# Substitutions in a helical minibinder against universal stress protein Rv2026c/MT2085

The starting design was an 81-residue minibinder that laid two helices against its target, universal stress protein Rv2026c/MT2085 from Micrococcaceae.

Target sequence: MQNTDAYTVVAGVDGSPQSHEALAWAAEEARIRGGRLVAVTAWELPILTTGGYETVSMDREAFASVAAGLLDSALQTLTRGDVPIQTVVSHGSPAKVIIEAAKDADLVVVGSRGLGGFTGLLLGSVSANLVHHCPCTVVVVRPAR

Starting design: QSDLDDGALSEEERRHLEEQLEYFQRMADFFEWLERQFEEELEQGDDDDSESIQYNYEQAKKLVKQFDRAERILRRALARQ

The predicted pose of the binder on its target:
Amino acid sequence: MQNTDAYTVVAGVDGSPQSHEALAWAAEEARIRGGRLVAVTAWELPILTTGGYETVSMDREAFASVAAGLLDSALQTLTRGDVPIQTVVSHGSPAKVIIEAAKDADLVVVGSRGLGGFTGLLLGSVSANLVHHCPCTVVVVRPAR
Amino acid sequence: QSDLDDGALSEEERRHLEEQLEYFQRMADFFEWLERQFEEELEQGDDDDSESIQYNYEQAKKLVKQFDRAERILRRALARQ
């Protein structure tokens, strides 16, 4: 049977410096609590709508692969002990993907802003959406001065 | 006749296209940044990971080209009035 009592921290990762700071903070919190980390990256295919056309030959596999690579790169920057880590790379809006990952979590951690706002791989500032809709405590990590 | 027959973009159509252009520009910049990150990892990287990093580097390059093409299409649409 699964360990449903394990303290679970979800971290949103979009490759931005702010998300890397949030990831480091989340990993340390999970370590202190003897819990686990779930690192989450979301991606979406954009829709190009000029005269009714869809996206211009956007490669779905390339998006998924780059998103996974982004998450792996971020995890390689962590210097920590034996925190169990689960990775999640999901198609969907960042807020929706994070909220779904958080339904059994104790804490969600995100950066105060991302690289560019409204892209599927750039979480931007999804923190307001999470504050209103996330089923658990949300921590927004501000950049170091 | 429809608004398309006069050849002019409505205010809403123009705003929508401008928002899309900004989005695709940001995505192109983002994937260019990722391409560089993967390239740096390849130059400094552990041999254990080089094949997957190389694949991700190639996928990032492909995406940059796709977003650049989308940008060009959007700029042409905005130029038509």

Binder helix 1 ran from the target's P46–T50 loop to its helical residues G69, L70 and S73. Helix 2 returned past target S65, A62 and D59 to V56 and L48. All structures were predicted, and the binding outcomes were computed from their interfaces rather than measured.

Each candidate was built on and compared with the current lead, initially the starting design. Substitutions always refer to the binder.

## N56Y/L63V

Under N56Y/L63V, the interface was predicted to become much stronger. N56 had hydrogen-bonded to target S65, whereas Y56 lay against target A68, G69 and D72 and hydrogen-bonded to D72. V63 kept target A62 and F63 but released V66. Small alanine and glycine residues plausibly leave room for a ring, although neither substitution was tested alone. This candidate became the current lead.

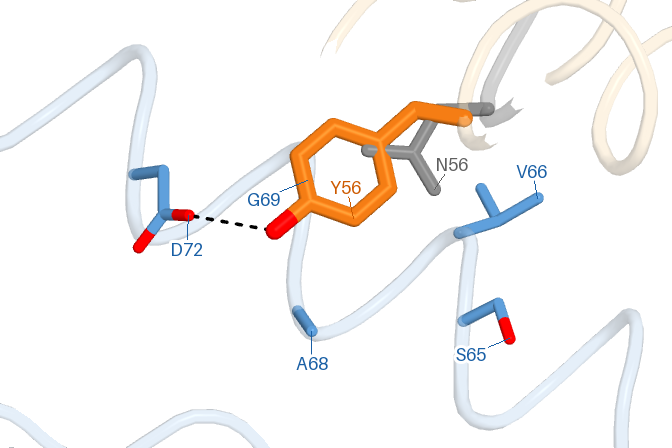
N56Y beside target S65, A68, G69 and D72, with the old side chain gray, the new one orange and target residues blue. These views use one predicted model apiece and draw its polar contacts as dashes; the text follows the consensus of the predictions, so the two can differ.

## F38A/E41D

All told, the F38A/E41D variant was predicted to bind far more weakly. A38 lost the ring's contact with target G69, and D41 only grazed target S73, to which E41 had hydrogen-bonded. Both side chains were probably too short. Binder Y56 also lost target A68 and D72.

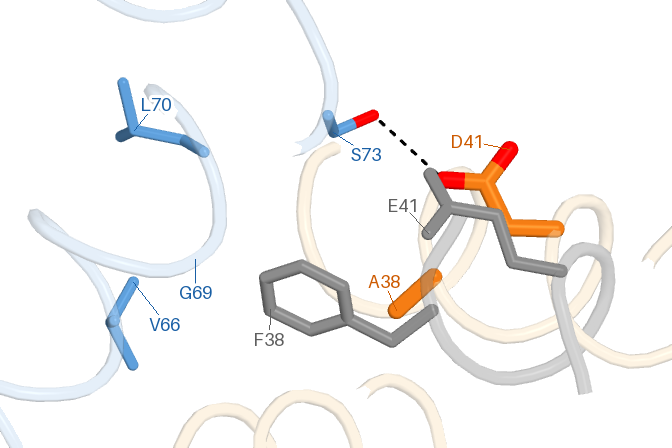
F38A/E41D beside target V66, G69, L70 and S73.

## Y56F/R80E

For Y56F/R80E, the predicted outcome was a loss of affinity. F56 retained the ring's packing but lacked the hydroxyl that bonded to target D72, while E80 gave up the arginine's contact with target Y53. Either loss could have contributed.

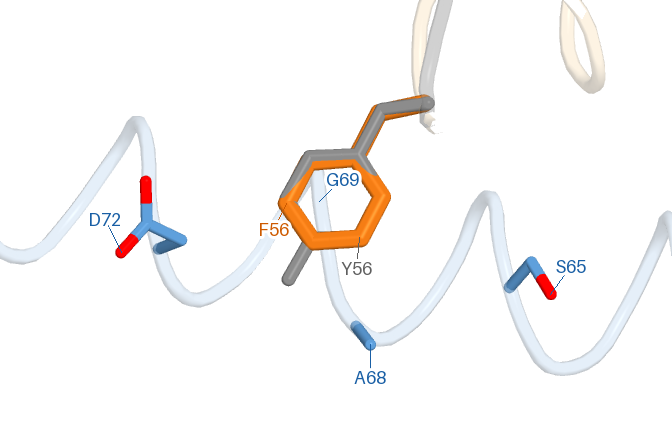
Y56F beside target A68, G69 and D72.

## L17V/Y23W

In the L17V/Y23W variant, the modelled interaction was weakened. Positions 17 and 23 still met target T50 and P46, respectively. Binder A77 gained target T50 and binder I73 lost target T55, small shifts that offered no clear explanation.

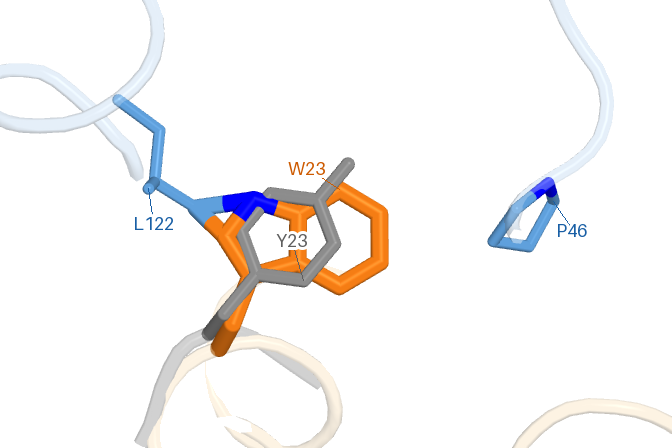
Y23W beside target P46 and L122.

## K62Y/F67M

Relative to the current lead, K62Y/F67M was expected to bind about the same. Y62 rested on target D59 and A62, which lysine had only brushed. M67 kept target P46 and exchanged F63 for M58. Gains and losses may have balanced, and neither substitution was retained.

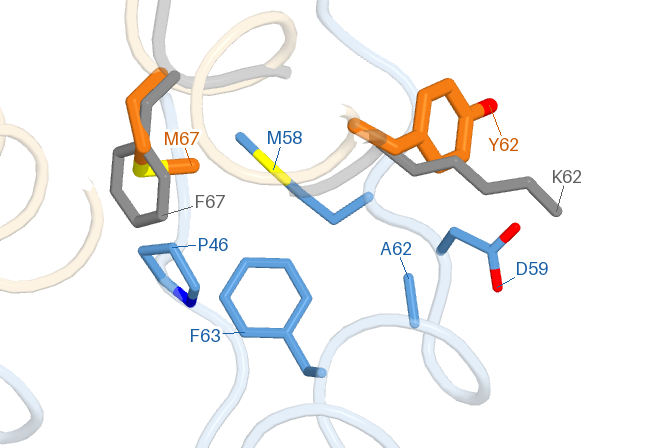
K62Y/F67M beside target P46, M58, D59, A62 and F63.

## L34F/R69D

Under L34F/R69D, the predicted interface became much weaker. F34 kept target L70 but traded V66 for G15, and D69 nearly lost the arginine's contact with target V56. The bond from binder E41 to target S73 also disappeared, perhaps because the bulkier ring displaced the helix.

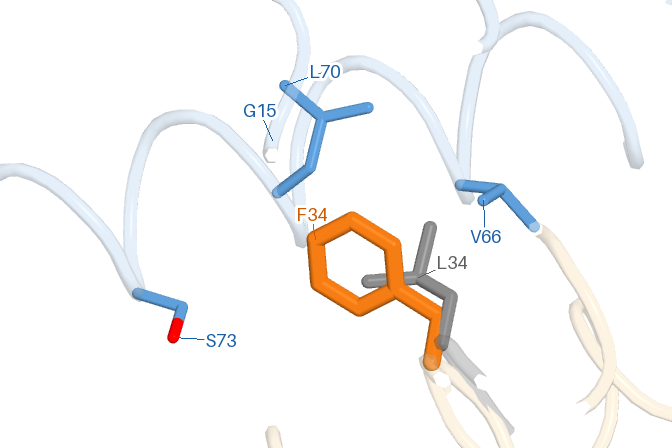
L34F beside target G15, V66, L70 and S73.

## H16K/Q20Y

Overall, the H16K/Q20Y variant was computed to bind far more weakly. Both original residues had hydrogen-bonded to target T49. K16 made no lasting contact and Y20 lay against target L48 instead, suggesting that packing was a poor replacement for those bonds.

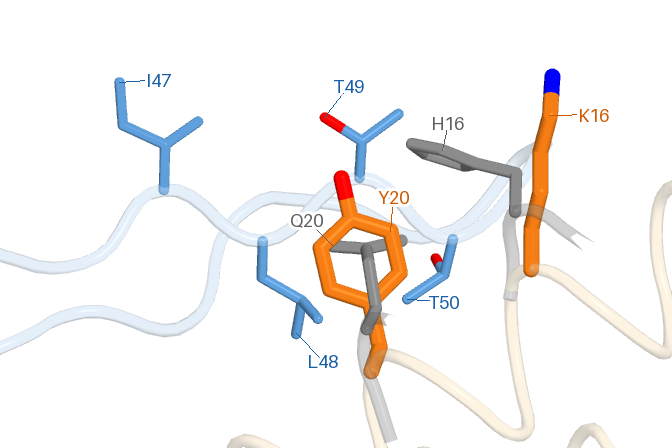
H16K/Q20Y beside target L48, T49 and T50.

## Y56K/I73V

The prediction for Y56K/I73V was a large loss of affinity. K56 touched only target G69, giving up the tyrosine's contacts with A68 and D72. The shorter V73 kept target L48, E54 and V56 but lost T55. Reduced coverage at either site may have mattered.

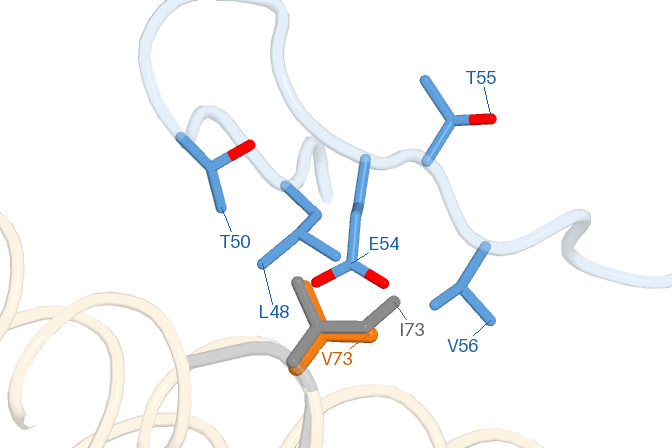
I73V beside target L48, E54, T55 and V56.

## F31Y/W33Y

In the F31Y/W33Y variant, the predicted interaction was strengthened. Y31 sat against target F63 and V66 as phenylalanine had. Y33, like tryptophan, only skimmed target G15, and now also P17. These contacts did not explain the gain. Both substitutions were carried into the current lead.

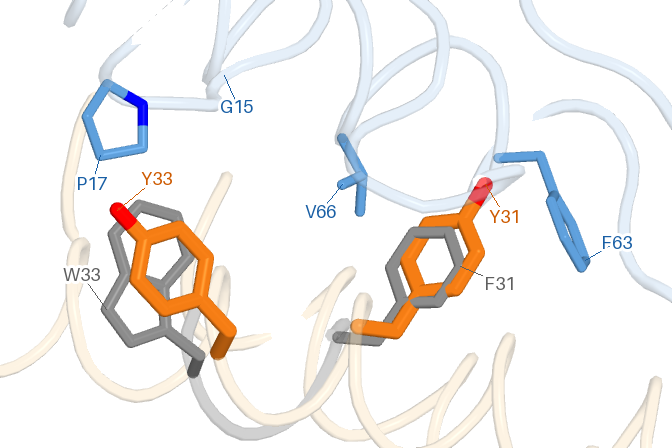
F31Y/W33Y beside target G15, P17, F63 and V66.

## R26Y/Y55H

Against this new lead, R26Y/Y55H was predicted to bind similarly. Y26 replaced a glancing contact at target G120 with a hydrogen bond to the L115 backbone. H55 kept the bond to target S65 but lost its packing there and the bond to E61, possibly offsetting that addition. The lead was unchanged.

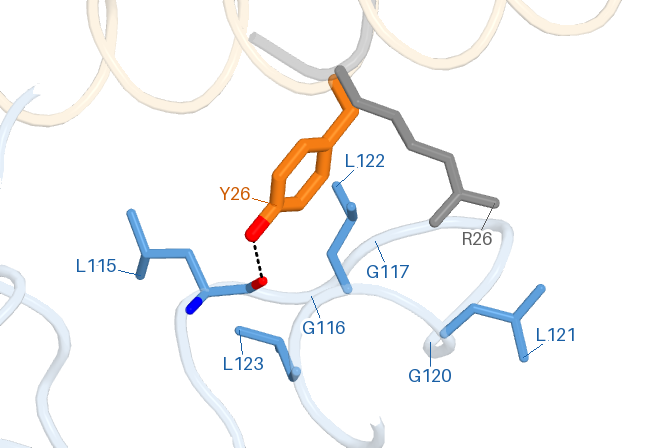
R26Y beside target L115, G117 and G120.

## Q20E/Y56K

Under Q20E/Y56K, the modelled interface became weaker. E20 extended hydrogen bonding from target T49 to T50, and K56 formed a salt bridge with target D72. Position 56 lost target A68, however, and binder Y55 stopped packing against target S65. The added polar contacts apparently did not compensate.

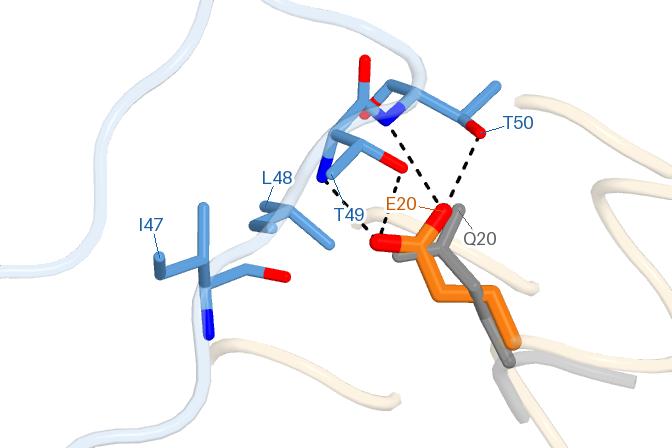
Q20E beside target L48, T49 and T50.

## F24Q/Y31L

All told, the F24Q/Y31L variant was expected to bind far more weakly. F24 had covered target P46, I47 and L48, whereas Q24 scarcely reached target L48 and M58. L31 left target F63 and V66 for F118. Removing rings from two hydrophobic patches was a likely cause.

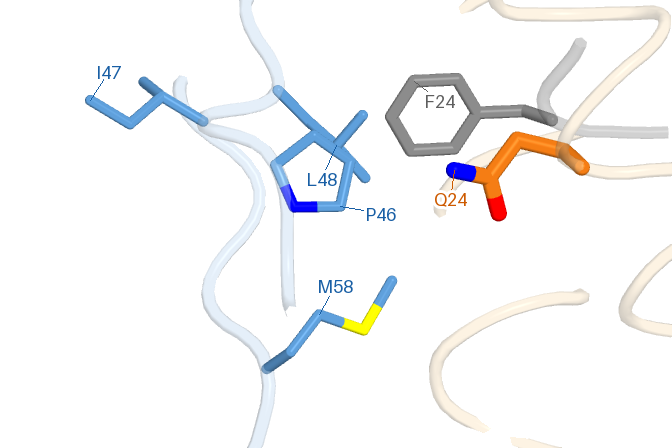
F24Q beside target P46, I47, L48 and M58.

## S52R/Q66N

For S52R/Q66N, predicted affinity was essentially unchanged. Position 52, previously unengaged, gained a salt bridge with target D72, to no evident benefit. N66 preserved the glutamine's contacts with target M58 and the D59 backbone. The pair was not adopted.

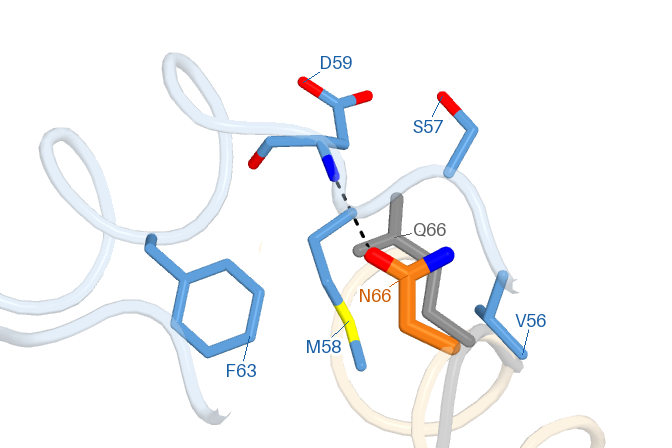
Q66N beside target M58 and D59.

## F30Y/Y56K

In the F30Y/Y56K variant, the computed interaction was preserved. Y30 kept target F118 and added a hydrogen bond to the D14 backbone. K56 lost target A68 and bonded to S73 instead of D72. The new bonds may have made up for the missing ring, but the lead stood.

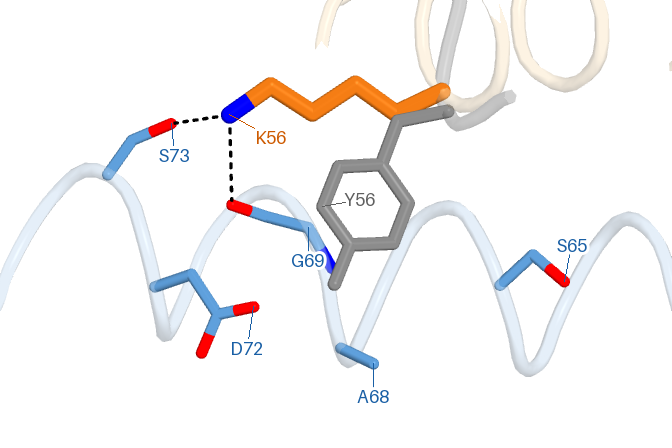
Y56K beside target A68, G69, D72 and S73.

## F38M/Q66I

Relative to the current lead, F38M/Q66I was predicted to bind about equally well. M38 kept target G69 and added V66, suggesting that methionine could stand in for the ring. I66 lay against target M58 and D59 without the glutamine's backbone hydrogen bond. Neither was carried forward.

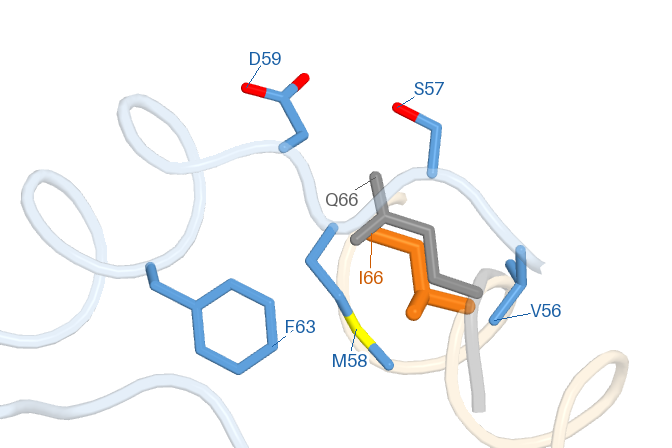
Q66I beside target M58 and D59.

## F38H/L74P

Under F38H/L74P, the interface was predicted to weaken greatly. H38 still met target G69, but P74 lost the leucine's contact with target L48. Proline may also have distorted helix 2, consistent with binder R69 leaving target V56, although histidine's polarity could have contributed.

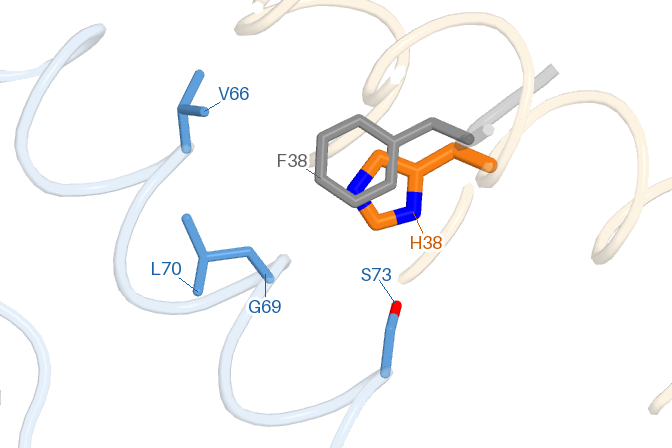
F38H beside target V66, G69 and L70.

## F24Y/F38Y

Overall, the F24Y/F38Y variant was predicted to bind far more weakly. Both rings kept most of their packing and added hydrogen bonds to the target backbone, Y24 at I47 and L48, and Y38 at V66 and L70. Binder L34 lost target V66, and binder Y56 lost target A68. Accommodating the hydroxyls may have cost more than their bonds returned.

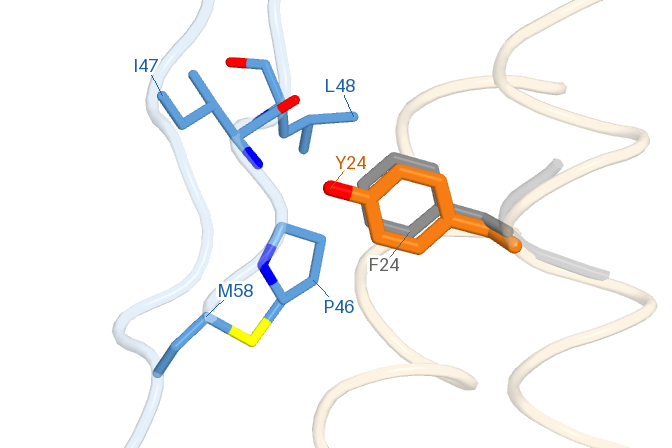
F24Y beside target P46, I47 and L48.

## Q20M/F38G

For Q20M/F38G, the predicted outcome was a large loss of affinity. M20 exchanged the bond to target T49 for contact with L48, G38 lost target G69, and binder Y56 lost target A68 and D72. Glycine may also have loosened helix 1.

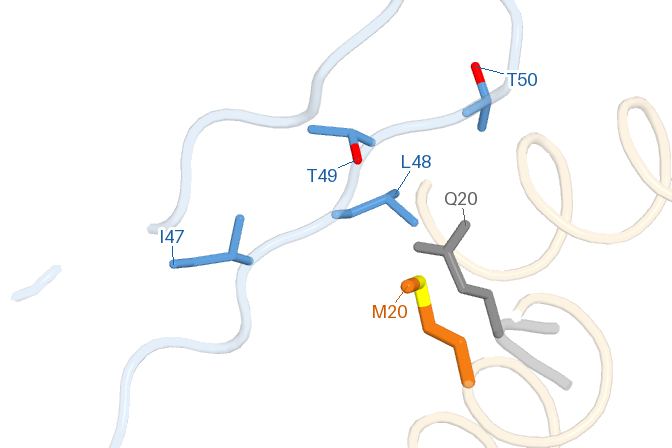
Q20M beside target L48, T49 and T50.

## F31Y/W33Y/N56Y/L63V

The best design combined N56Y/L63V with F31Y/W33Y. It was predicted to bind far better than the starting design, with a confidently modelled interface.

Final design: QSDLDDGALSEEERRHLEEQLEYFQRMADFYEYLERQFEEELEQGDDDDSESIQYYYEQAKKVVKQFDRAERILRRALARQ

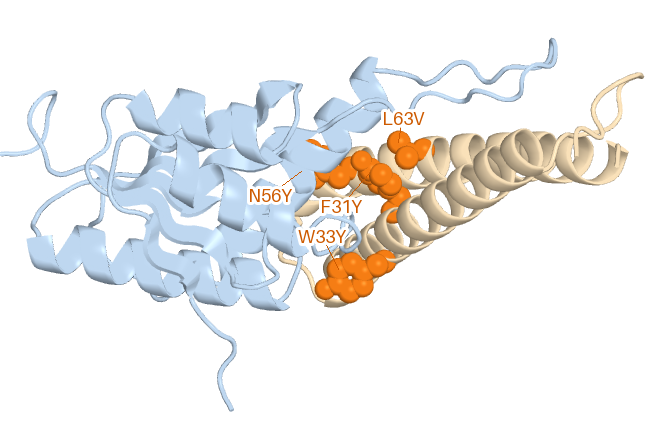
The final complex, with the target pale blue, the binder pale orange and the F31Y/W33Y/N56Y/L63V side chains as orange spheres.

Because substitutions came in pairs, preferences at single positions remain inferences. Along the target helix, the predictions favored binder Y56, whose ring covered target A68 and G69 while its hydroxyl reached D72, together with the compact V63. They also favored tyrosines at 31 and 33, leucine at 34, phenylalanine or methionine at 38, and a glutamate at 41 long enough to reach target S73. At the target's P46–T50 loop, they favored binder Q20 for hydrogen bonding and F24, I73 and L74 for hydrophobic packing. Binder position 66 tolerated both polar and nonpolar side chains.

The predictions disfavored pairs that truncated binder position 38, put polar groups at 24 or 38, or introduced proline or glycine into the helices. Extra hydrogen bonds and salt bridges did not reliably improve predicted binding, particularly where packing was lost.